Mutations in an antibody Fv against a DUF1798 domain-containing protein

The target is a DUF1798 domain-containing protein: MKNEALIQSSEKLMQYNNEANVKKRELTEYDFYKDMKPFVDMVDEELKKWKELAYKWIKEEKPKYIHVQQIDQVYDNLQTNVLQCFVNKGKGKRFFETHQAISYTLQNIVEQCK

The starting Fv, with its heavy chain (HC) and light chain (LC) each numbered sequentially: VH: QVQLQESGPGLVKPSETLSLTCTVSGFNVLFYYLHWVRQAPGKGLEWLGVIWGLDYAFYNTPFTSRLTISVDTSKNQFSLKLSSVTAADTAVYYCARSGTIGFDHWGQGTLVTVSS VL: EIVLTQSPDFQSVTPKEKVTITCRASQSVGNLLHWYQQKPDQSPKLLIKHASTLQSGIPSRFSGSGSGTDFTLTINSLEAEDAATYYCQQEYSSPPTFGQGTKLEIK

In silico complex, binder last:
């Protein structure tokens, strides 16, 4: 299947985005070494791979509705939300809006790749 | 090429604030876990805390009320402030980084003596 | 917090002999156990990570083994420059803790 690596990586990020959403809703105390660092490291590694794949895809196939700015927004926003899901201060409205925006863009990338 | 270097006063009076800076080269402070560790004379290693990003700091429990770790991205530095020091805070202070696994690069260490 | 207990505290060793240092954790740390070498007036140097993985640039005479609560650092054919204090460290849970150290001297 064409673009299979980008599709698989985008689906992994959708899973991580959902996992961060679950962690944000829980009132559990999180340990830096047991909980935060492993999740942050795993997401950062996949985000770097995904960004390279997405840039290459945009350059080579020039999809109509996905631009570099949206790739950068997903990268930055998911990186931020993965951190924010371990902080229990505030109400989190912006967190959940960002979560939805990330989901929307990733779903569009997968659909455009078929 | 990766280097970390501690700097700050070697002598601090009791009840004052110990302030150290770690200057980093060969990597960006925002992309690694940045640690402070100390070693009292003739003693073992004691982890003080870690910072990741700009403001995600975690401290060892005995230090949570006295310790602040912060990052200055414009200078590629991170810092330690330990308030209300006593003779028990006399130690060699190390900055270190970690990526995924282990503390792979350490500064040379700087001796801080707490004395009247 | 997880206590790491090293054995022995001190050992005087003849060059070219095999040296074994143990580290016992008060609870399981999986394989998230590292070994450091500290020479006098120097900072610690990472030797072994994840119980058994040799850090880049470390001589192959150093090796590590173990998992869970019991870990071993081995130096095959000790050399004079290996005189140092050795520390184990866990990165399983906060706070990361170090063993009390094992000092090796050369006879």
């Amino acid at each position: 299947m064409k673009n299979e690596a980008l599709i698989q990586s985008s689906e992994k990020l959708m899973q991580y985005n959902n996992e961060a959403n679950v962690k944000k809703r829980e009132l559990t105390e999180y340990d830096f070494y047991k909980d935060m660092k492993p999740f942050v490291d795993m997401v950062d590694e996949e985000l770097k791979k995904w960004k390279e794949l997405a840039y290459k895809w945009i350059k080579e196939e020039k999809p109509k509705y996905i631009h570099v700015q949206q790739i950068d927004q997903v990268y930055d926003n998911l990186q931020t939300n993965v951190l924010q899901c371990f902080v229990n201060k505030g109400k989190g409205k912006r967190f959940f809006e960002t979560h939805q925006a990330i989901s929307y863009t990733l779903q569009n990338i997968v659909e455009q790749c078929k | 090429q990766v280097q970390l270097q501690e700097s700050g006063p070697g002598l601090v009076k009791p009840s004052e604030t110990l302030s150290l800076t770690c200057t980093v080269s060969g990597f960006n402070v925002l992309f690694y876990y940045l640690h402070w560790v100390r070693q009292a004379p003739g003693k073992g290693l004691e982890w003080l805390g870690v910072i990741w990003g700009l403001d995600y700091a975690f401290y060892n429990t005995p230090f949570t009320s006295r310790l602040t770790i912060s990052v200055d991205t414009s200078k590629n530095q991170f810092s330690l402030k330990l308030s209300s020091v006593t003779a028990a805070d006399t130690a060699v202070y190390y900055c270190a980084r970690s990526g995924t696994i282990g503390f792979d690069h350490w500064g040379q260490g700087t001796l801080v003596t707490v004395s009247s | 917090e997880i206590v790491l207990t090293q054995s022995p505290d001190f050992q005087s060793v003849t060059p070219k002999e095999k040296v074994t240092i143990t580290c016992r954790a008060s609870q399981s740390v999986g394989n998230l156990l590292h070994w450091y070498q500290q020479k006098p007036d120097q900072s610690p140097k990472l030797l072994i990570k994840h119980a058994s993985t040799l850090q880049s640039g470390i001589p192959s005479r150093f090796s590590g083994s173990g998992s869970g609560t019991d870990f071993t650092l081995t130096i095959n054919s000790l050399e004079a420059e290996d005189a140092a204090t050795y520390y184990c460290q866990q990165e399983y849970s906060s706070p990361p803790t170090f063993g009390q150290g094992t000092k090796l001297e050369i006879k």

None of these antibodies has been made or tested, so every structure and outcome is a computed prediction.

Against the target, the HC Tyr56→Val mutant is predicted to perform on par with the starting design. In CDR-H2, the tyrosine lies against target Leu83 and Val87 and hydrogen bonds to Gln84. Valine keeps the hydrophobic contacts and adds target Met36, while HC Asp55 takes over the bond to Gln84. Elsewhere, LC Glu91 loses its hydrogen bond to target Tyr33. The exchanges seem to cancel, and the starting design stays.

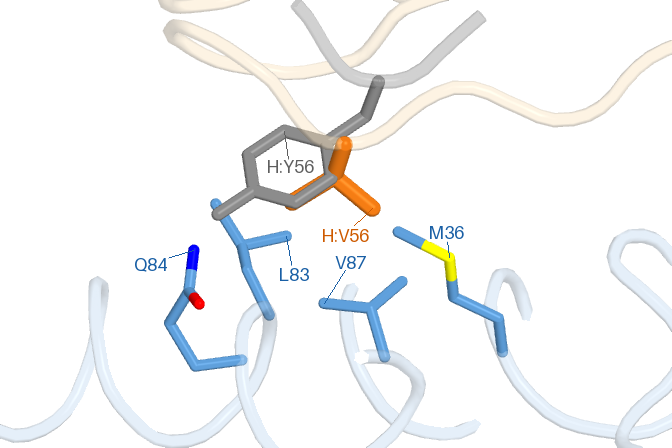
HC Tyr56→Val, with the old side chain gray, the new one orange, and target Met36, Leu83, Gln84 and Val87 blue. Dashes in these pictures mark polar contacts in a single prediction; a bond that most other predictions lack is treated as absent in the text.

For HC Tyr33→His/Ser98→Tyr, the prediction is a large setback. HC Tyr33, in CDR-H1, rests on target Phe32 and Lys37 and hydrogen bonds to Asp41, whereas HC Ser98, in CDR-H3, only grazes Lys37. The mutant cannot be placed reliably, so its contacts are unknown. Histidine may fall short of the aspartate, or the new tyrosine may crowd the lysine.

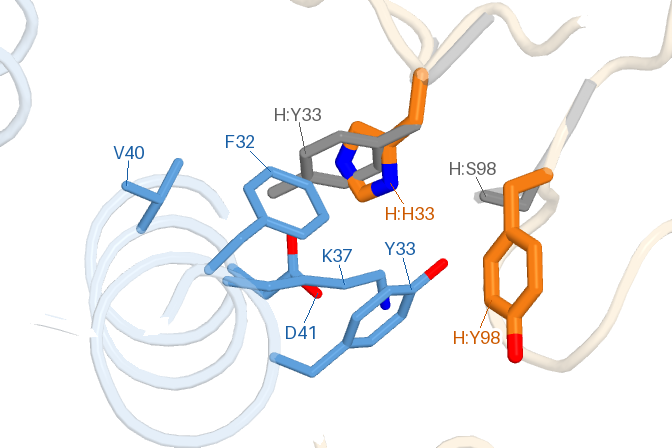
HC Tyr33→His/Ser98→Tyr, overlaid on the earlier pose near target Phe32, Lys37 and Asp41.

The LC Glu91→Lys/Ser94→Asn mutant shows much poorer predicted binding. Both positions are in CDR-L3: the glutamate touches and hydrogen bonds to target Tyr33, and the serine bonds to target Asp31 through backbone and side chain. No dependable pose emerges. Either the charge reversal or the loss of the serine hydroxyl could be responsible.

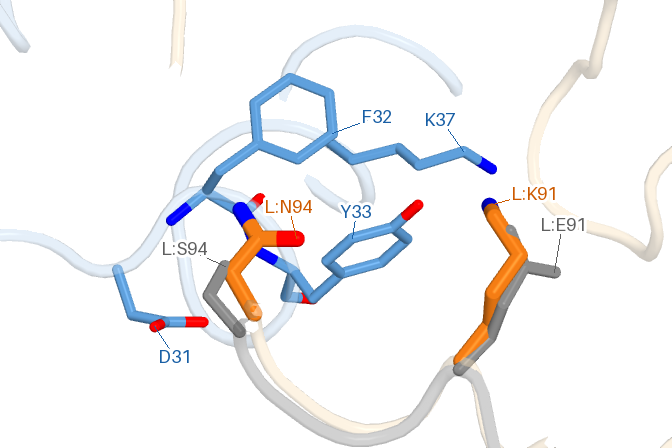
LC Glu91→Lys/Ser94→Asn, overlaid on the earlier pose near target Asp31, Tyr33 and Lys37.

When HC Tyr56→Ser/LC Glu91→Phe is introduced, predicted binding declines sharply, and the binding mode is uncertain. Serine offers little surface to target Leu83 and Val87, and phenylalanine cannot hydrogen bond to target Tyr33 as the glutamate does, so both may contribute.

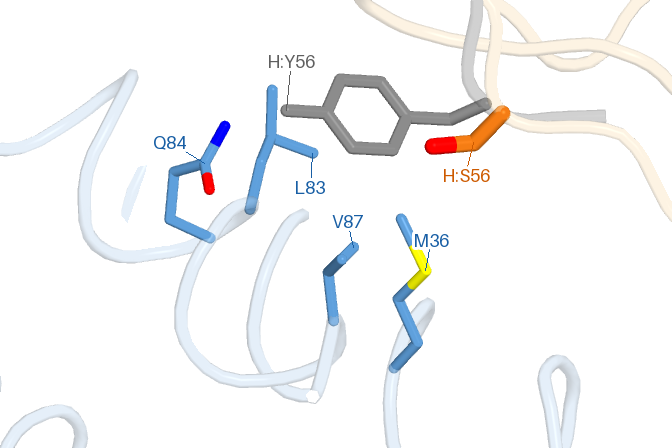
HC Tyr56→Ser, overlaid on the earlier pose near target Leu83, Gln84 and Val87.

The HC Tyr33→Phe/Thr100→Val mutant is predicted to perform worse than the best design so far. Phenylalanine keeps the ring but lacks the hydroxyl that bonds to target Asp41. HC Thr100, in CDR-H3, bonds to target Lys37 through its backbone, which valine could in principle also do. That casts suspicion on the tyrosine's lost hydroxyl, but there is no trustworthy pose to check.

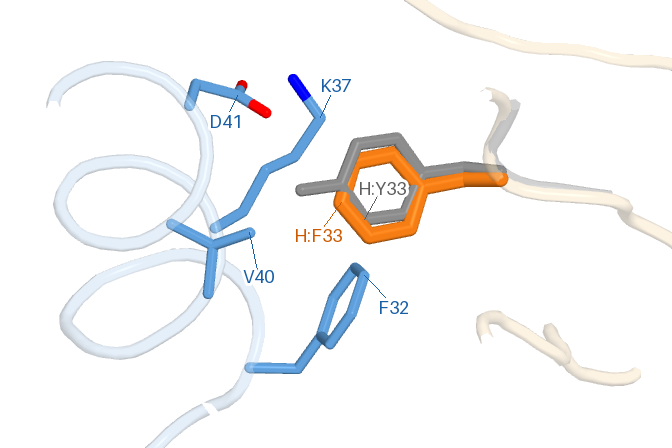
HC Tyr33→Phe, overlaid on the earlier pose near target Phe32, Lys37 and Asp41.

HC Tyr33→Trp/LC Glu91→Asp comes out as a major predicted setback. Both mutations look conservative, yet the new contacts cannot be assigned with confidence. Tryptophan is bulkier and has no hydroxyl for target Asp41, and aspartate may be too short to reach target Tyr33.

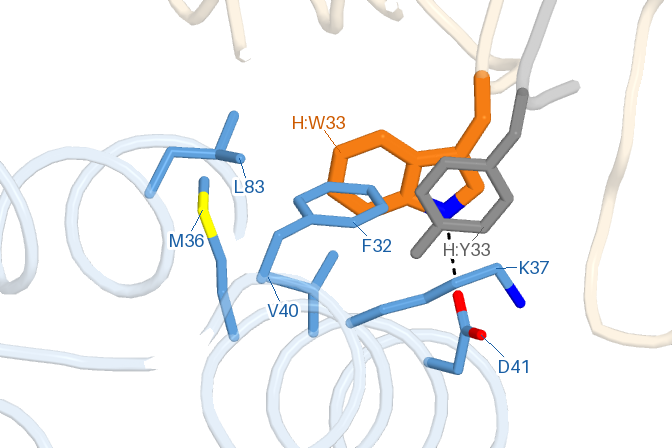
HC Tyr33→Trp with target Phe32, Met36, Lys37 and Asp41.

The HC Ile101→Trp/LC Glu91→Arg mutant shows far poorer computed binding and has no well-defined pose. The isoleucine, in CDR-H3, only brushes target Lys37. Tryptophan may not fit there, and arginine replaces the partner of target Tyr33 with a long cation that nearby target lysines could repel.

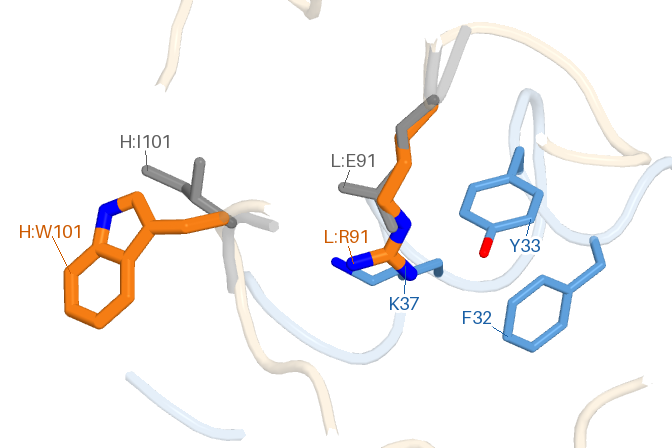
HC Ile101→Trp/LC Glu91→Arg, overlaid on the earlier pose near target Phe32, Tyr33 and Lys37.

With HC Tyr56→Phe/LC Glu91→Phe introduced, predicted binding falls steeply, leaving no reliable model of the complex. At HC 56, phenylalanine should still cover target Leu83 and Val87, and even valine is tolerated. The LC mutation, beside target Tyr33, is therefore the likelier cause, though it is not isolated.

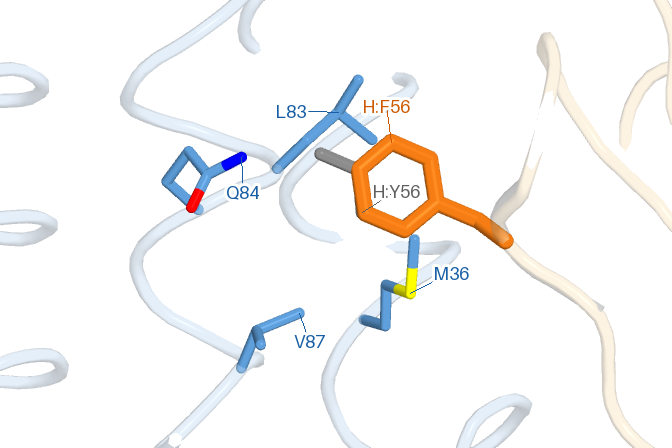
HC Tyr56→Phe, overlaid on the earlier pose near target Leu83, Gln84 and Val87.

Against the target, LC Pro96→Trp is expected to perform far worse than the best design so far. This CDR-L3 proline sits directly against target Tyr33. The mutant finds no convincing pose, plausibly because the indole takes up space that the target's ring needs.

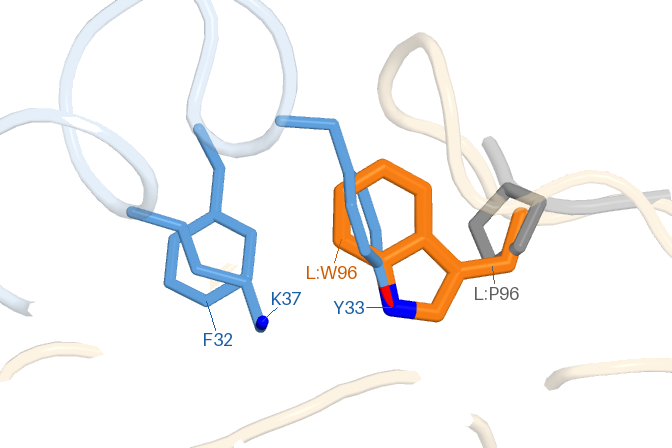
LC Pro96→Trp, overlaid on the earlier pose near target Phe32, Tyr33 and Lys37.

For HC Tyr33→Arg, the computed result is a severe setback. Arginine could in principle pair with target Asp41, but no credible pose results. It probably suffers from giving up the ring that meets target Phe32 and from bringing positive charge near target Lys37.

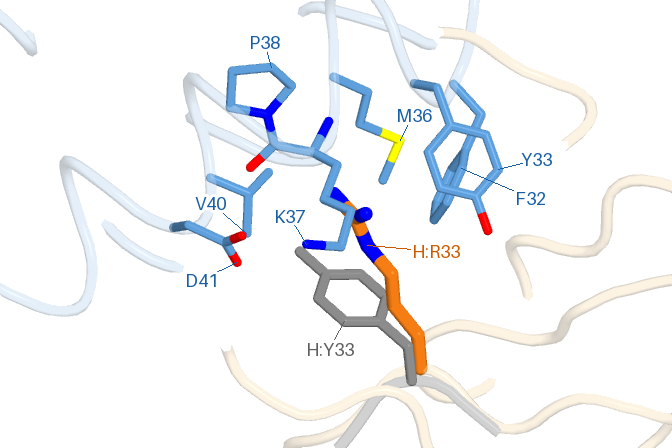
HC Tyr33→Arg, overlaid on the earlier pose near target Phe32, Lys37 and Asp41.

The HC Trp52→Arg mutant shows much better predicted binding. In CDR-H2, the tryptophan simply leans on target Leu83. Arginine preserves that contact and adds a salt bridge to target Asp44. Its aliphatic stem and charged tip appear well matched to a hydrophobic patch with an acid at its edge. This becomes the best design so far.

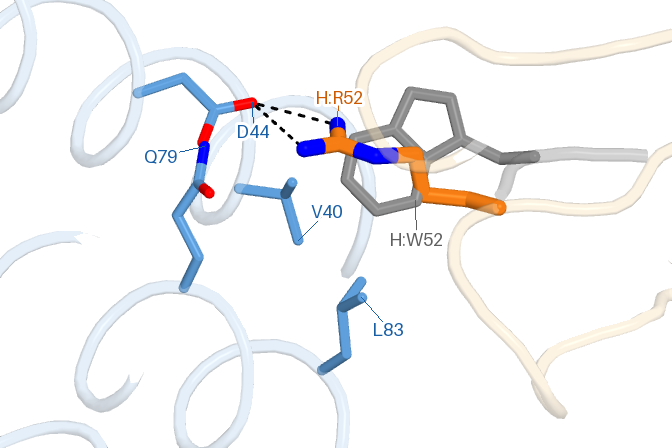
HC Trp52→Arg with target Val40, Asp44, Gln79 and Leu83.

When HC Gly99→Tyr/LC Glu91→Gly is introduced into that design, predicted binding declines. HC 99, in CDR-H3, trades its backbone hydrogen bond to target Lys37 for a bond to target Lys48. Glycine at LC 91 loses the hydrogen bond and nearly all contact with target Tyr33. The new bond apparently does not cover these losses.

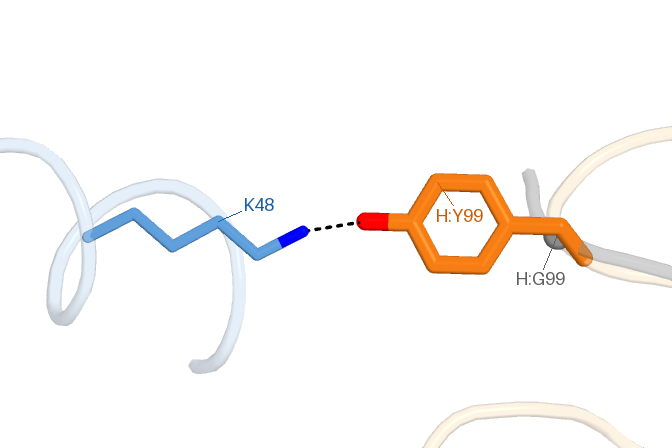
HC Gly99→Tyr with target Lys48.

The HC Tyr33→Ser/LC Glu91→Pro mutant is predicted to perform much worse than the best design so far, and its placement is unresolved. Serine is probably too small to span target Phe32, Lys37 and Asp41 as the tyrosine does. Proline removes the carboxylate facing target Tyr33 and may distort CDR-L3.

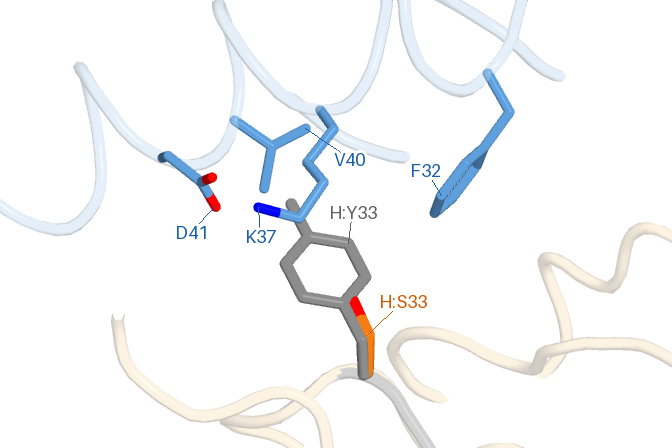
HC Tyr33→Ser, overlaid on the earlier pose near target Phe32, Lys37 and Asp41.

HC Val50→Tyr/LC Glu91→Val amounts to a large predicted setback. HC Val50, in CDR-H2, abuts target Phe32, where a tyrosine may be too big. Valine at LC 91 has no polar group for target Tyr33. The modelled complex is too uncertain to say which matters more.

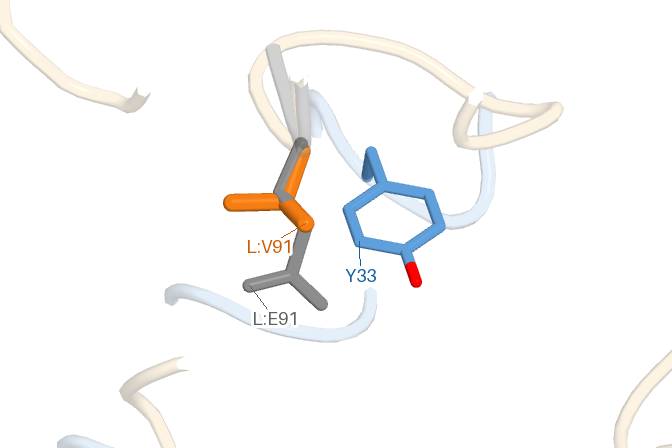
LC Glu91→Val, overlaid on the earlier pose near target Tyr33.

The LC Ser52→Asn/Pro96→Gly mutant shows better predicted binding. LC 52, in CDR-L2, makes no consistent target contact before or after. Glycine at LC 96 largely gives up the proline's contact with target Tyr33, and LC Glu91 loses its hydrogen bond to that residue. In return, HC His35 meets target Phe32, and the backbone bond from LC Ser94 to target Asp31, seen in the starting design, reappears. A more flexible CDR-L3 may let the interface settle differently, but neither mutation is tested alone. Both are carried forward.

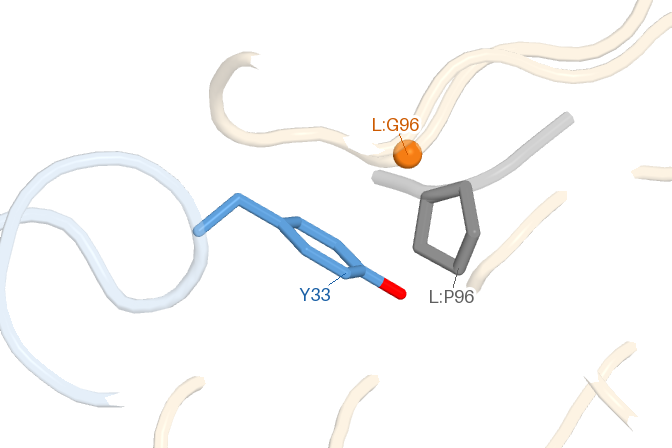
LC Pro96→Gly with target Tyr33.

When HC Tyr56→Val/Ile101→Ala is added, predicted binding improves. Valine gives up the tyrosine's contact with target Gln84, keeps Leu83 and Val87, and gains Met36. HC Arg52 now also reaches target Met36, and HC Asp55 bonds to Gln84. Alanine, like isoleucine, hardly engages target Lys37. Since the valine alone is neutral in the starting design, the gain may reflect its new surroundings, the alanine, or both. The pair joins the best design so far.

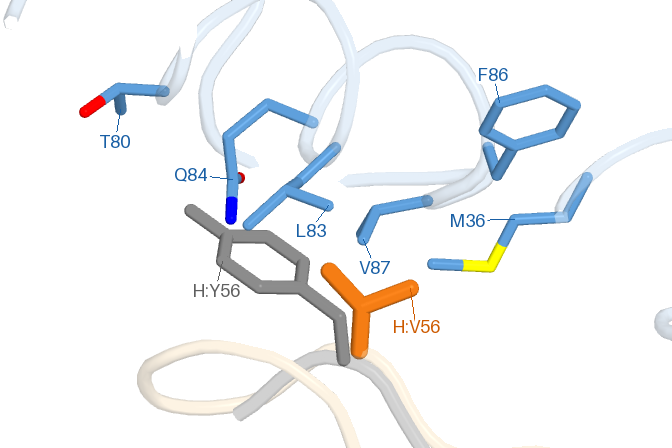
HC Tyr56→Val with target Met36, Leu83, Gln84 and Val87.

Against the target, HC Tyr33→Met/Gly53→Trp is computed to perform far worse than the best design so far. Methionine retains contact with target Phe32 and Lys37 and adds Val40, but loses both the packing and the hydrogen bond with Asp41. In CDR-H2, tryptophan lies against target Leu83, which the glycine scarcely reaches. The lost bond, or strain from replacing a loop glycine, may outweigh the added hydrophobic contact.

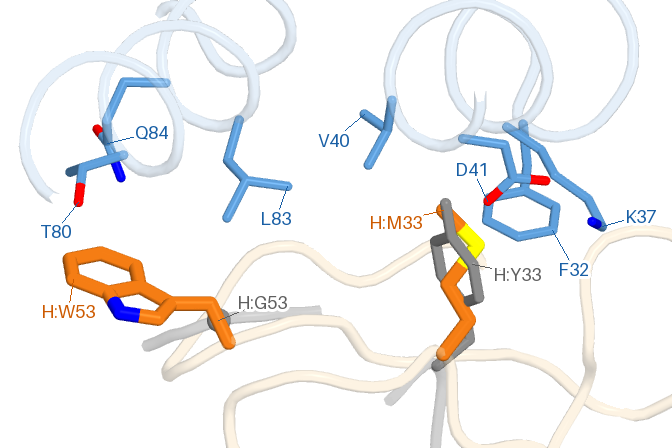
HC Tyr33→Met/Gly53→Trp with target Phe32, Lys37, Val40, Asp41 and Leu83.

For HC Tyr33→Arg/LC Ser93→Ile, the prediction is a setback. Arginine still contacts target Phe32 and Lys37 and forms a salt bridge to Asp41, but its charge sits close to that of Lys37. Isoleucine, in CDR-L3, touches target Lys34 as the serine does. LC Glu91 regains its bond to target Tyr33, while HC Gly99 loses its backbone bond to target Lys37 and LC Tyr92 loses contact with target Lys34. Repulsion from Lys37 would fit both this result and that of HC Tyr33→Arg alone.

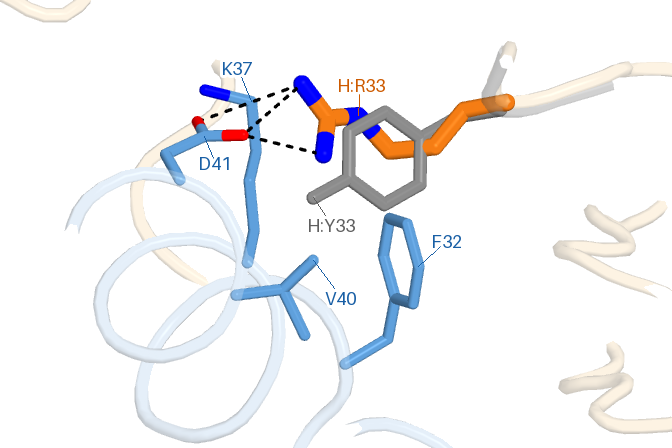
HC Tyr33→Arg with target Phe32, Lys37, Val40 and Asp41.

The best design overall carries HC Trp52→Arg/Tyr56→Val/Ile101→Ala and LC Ser52→Asn/Pro96→Gly. It is predicted to bind far better than the start, and its interface is modelled with confidence.

Its sequence is: VH: QVQLQESGPGLVKPSETLSLTCTVSGFNVLFYYLHWVRQAPGKGLEWLGVIRGLDVAFYNTPFTSRLTISVDTSKNQFSLKLSSVTAADTAVYYCARSGTAGFDHWGQGTLVTVSS VL: EIVLTQSPDFQSVTPKEKVTITCRASQSVGNLLHWYQQKPDQSPKLLIKHANTLQSGIPSRFSGSGSGTDFTLTINSLEAEDAATYYCQQEYSSPGTFGQGTKLEIK

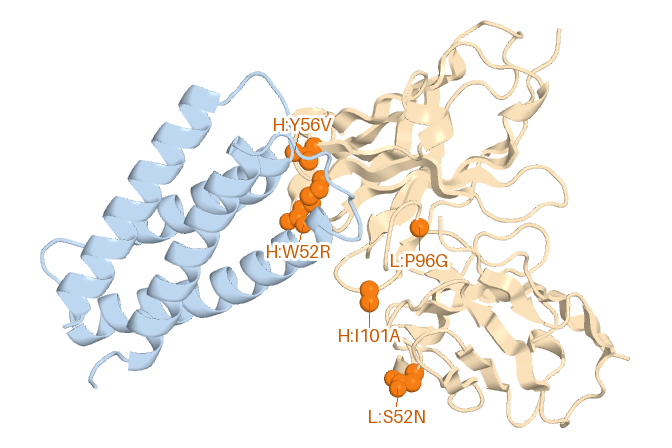
The final complex, with the target pale blue, the Fv pale orange, and side chains that differ from the start as orange spheres.

The predictions favor tyrosine at HC 33, with its ring against target Phe32 and Lys37 and its hydroxyl bonded to Asp41. Every mutant that replaces it fares worse, although only arginine is tried alone. HC His35, Val50 and Phe58 complete the packing around target Phe32, and the backbone of HC Gly99 and Thr100 holds target Lys37. The clearest gain comes from arginine at HC 52, which pairs with target Asp44 while covering Leu83. Next to it, a compact hydrophobic valine at HC 56 suits target Met36, Leu83 and Val87, leaving Gln84 to HC Asp55.

On the LC, the models favor keeping Ser94 for target Asp31, Tyr92 and Ser93 beside target Lys34, and Glu91 against target Tyr33. All replacements of that glutamate fare worse, but each comes with another mutation, and the final design does without its hydrogen bond. LC 96 appears to need a small residue. The changes to avoid are tryptophan at LC 96, positive charge beside target Lys37 and, less certainly, large aromatics in place of the smaller residues at HC 50, 53, 98, 99 and 101.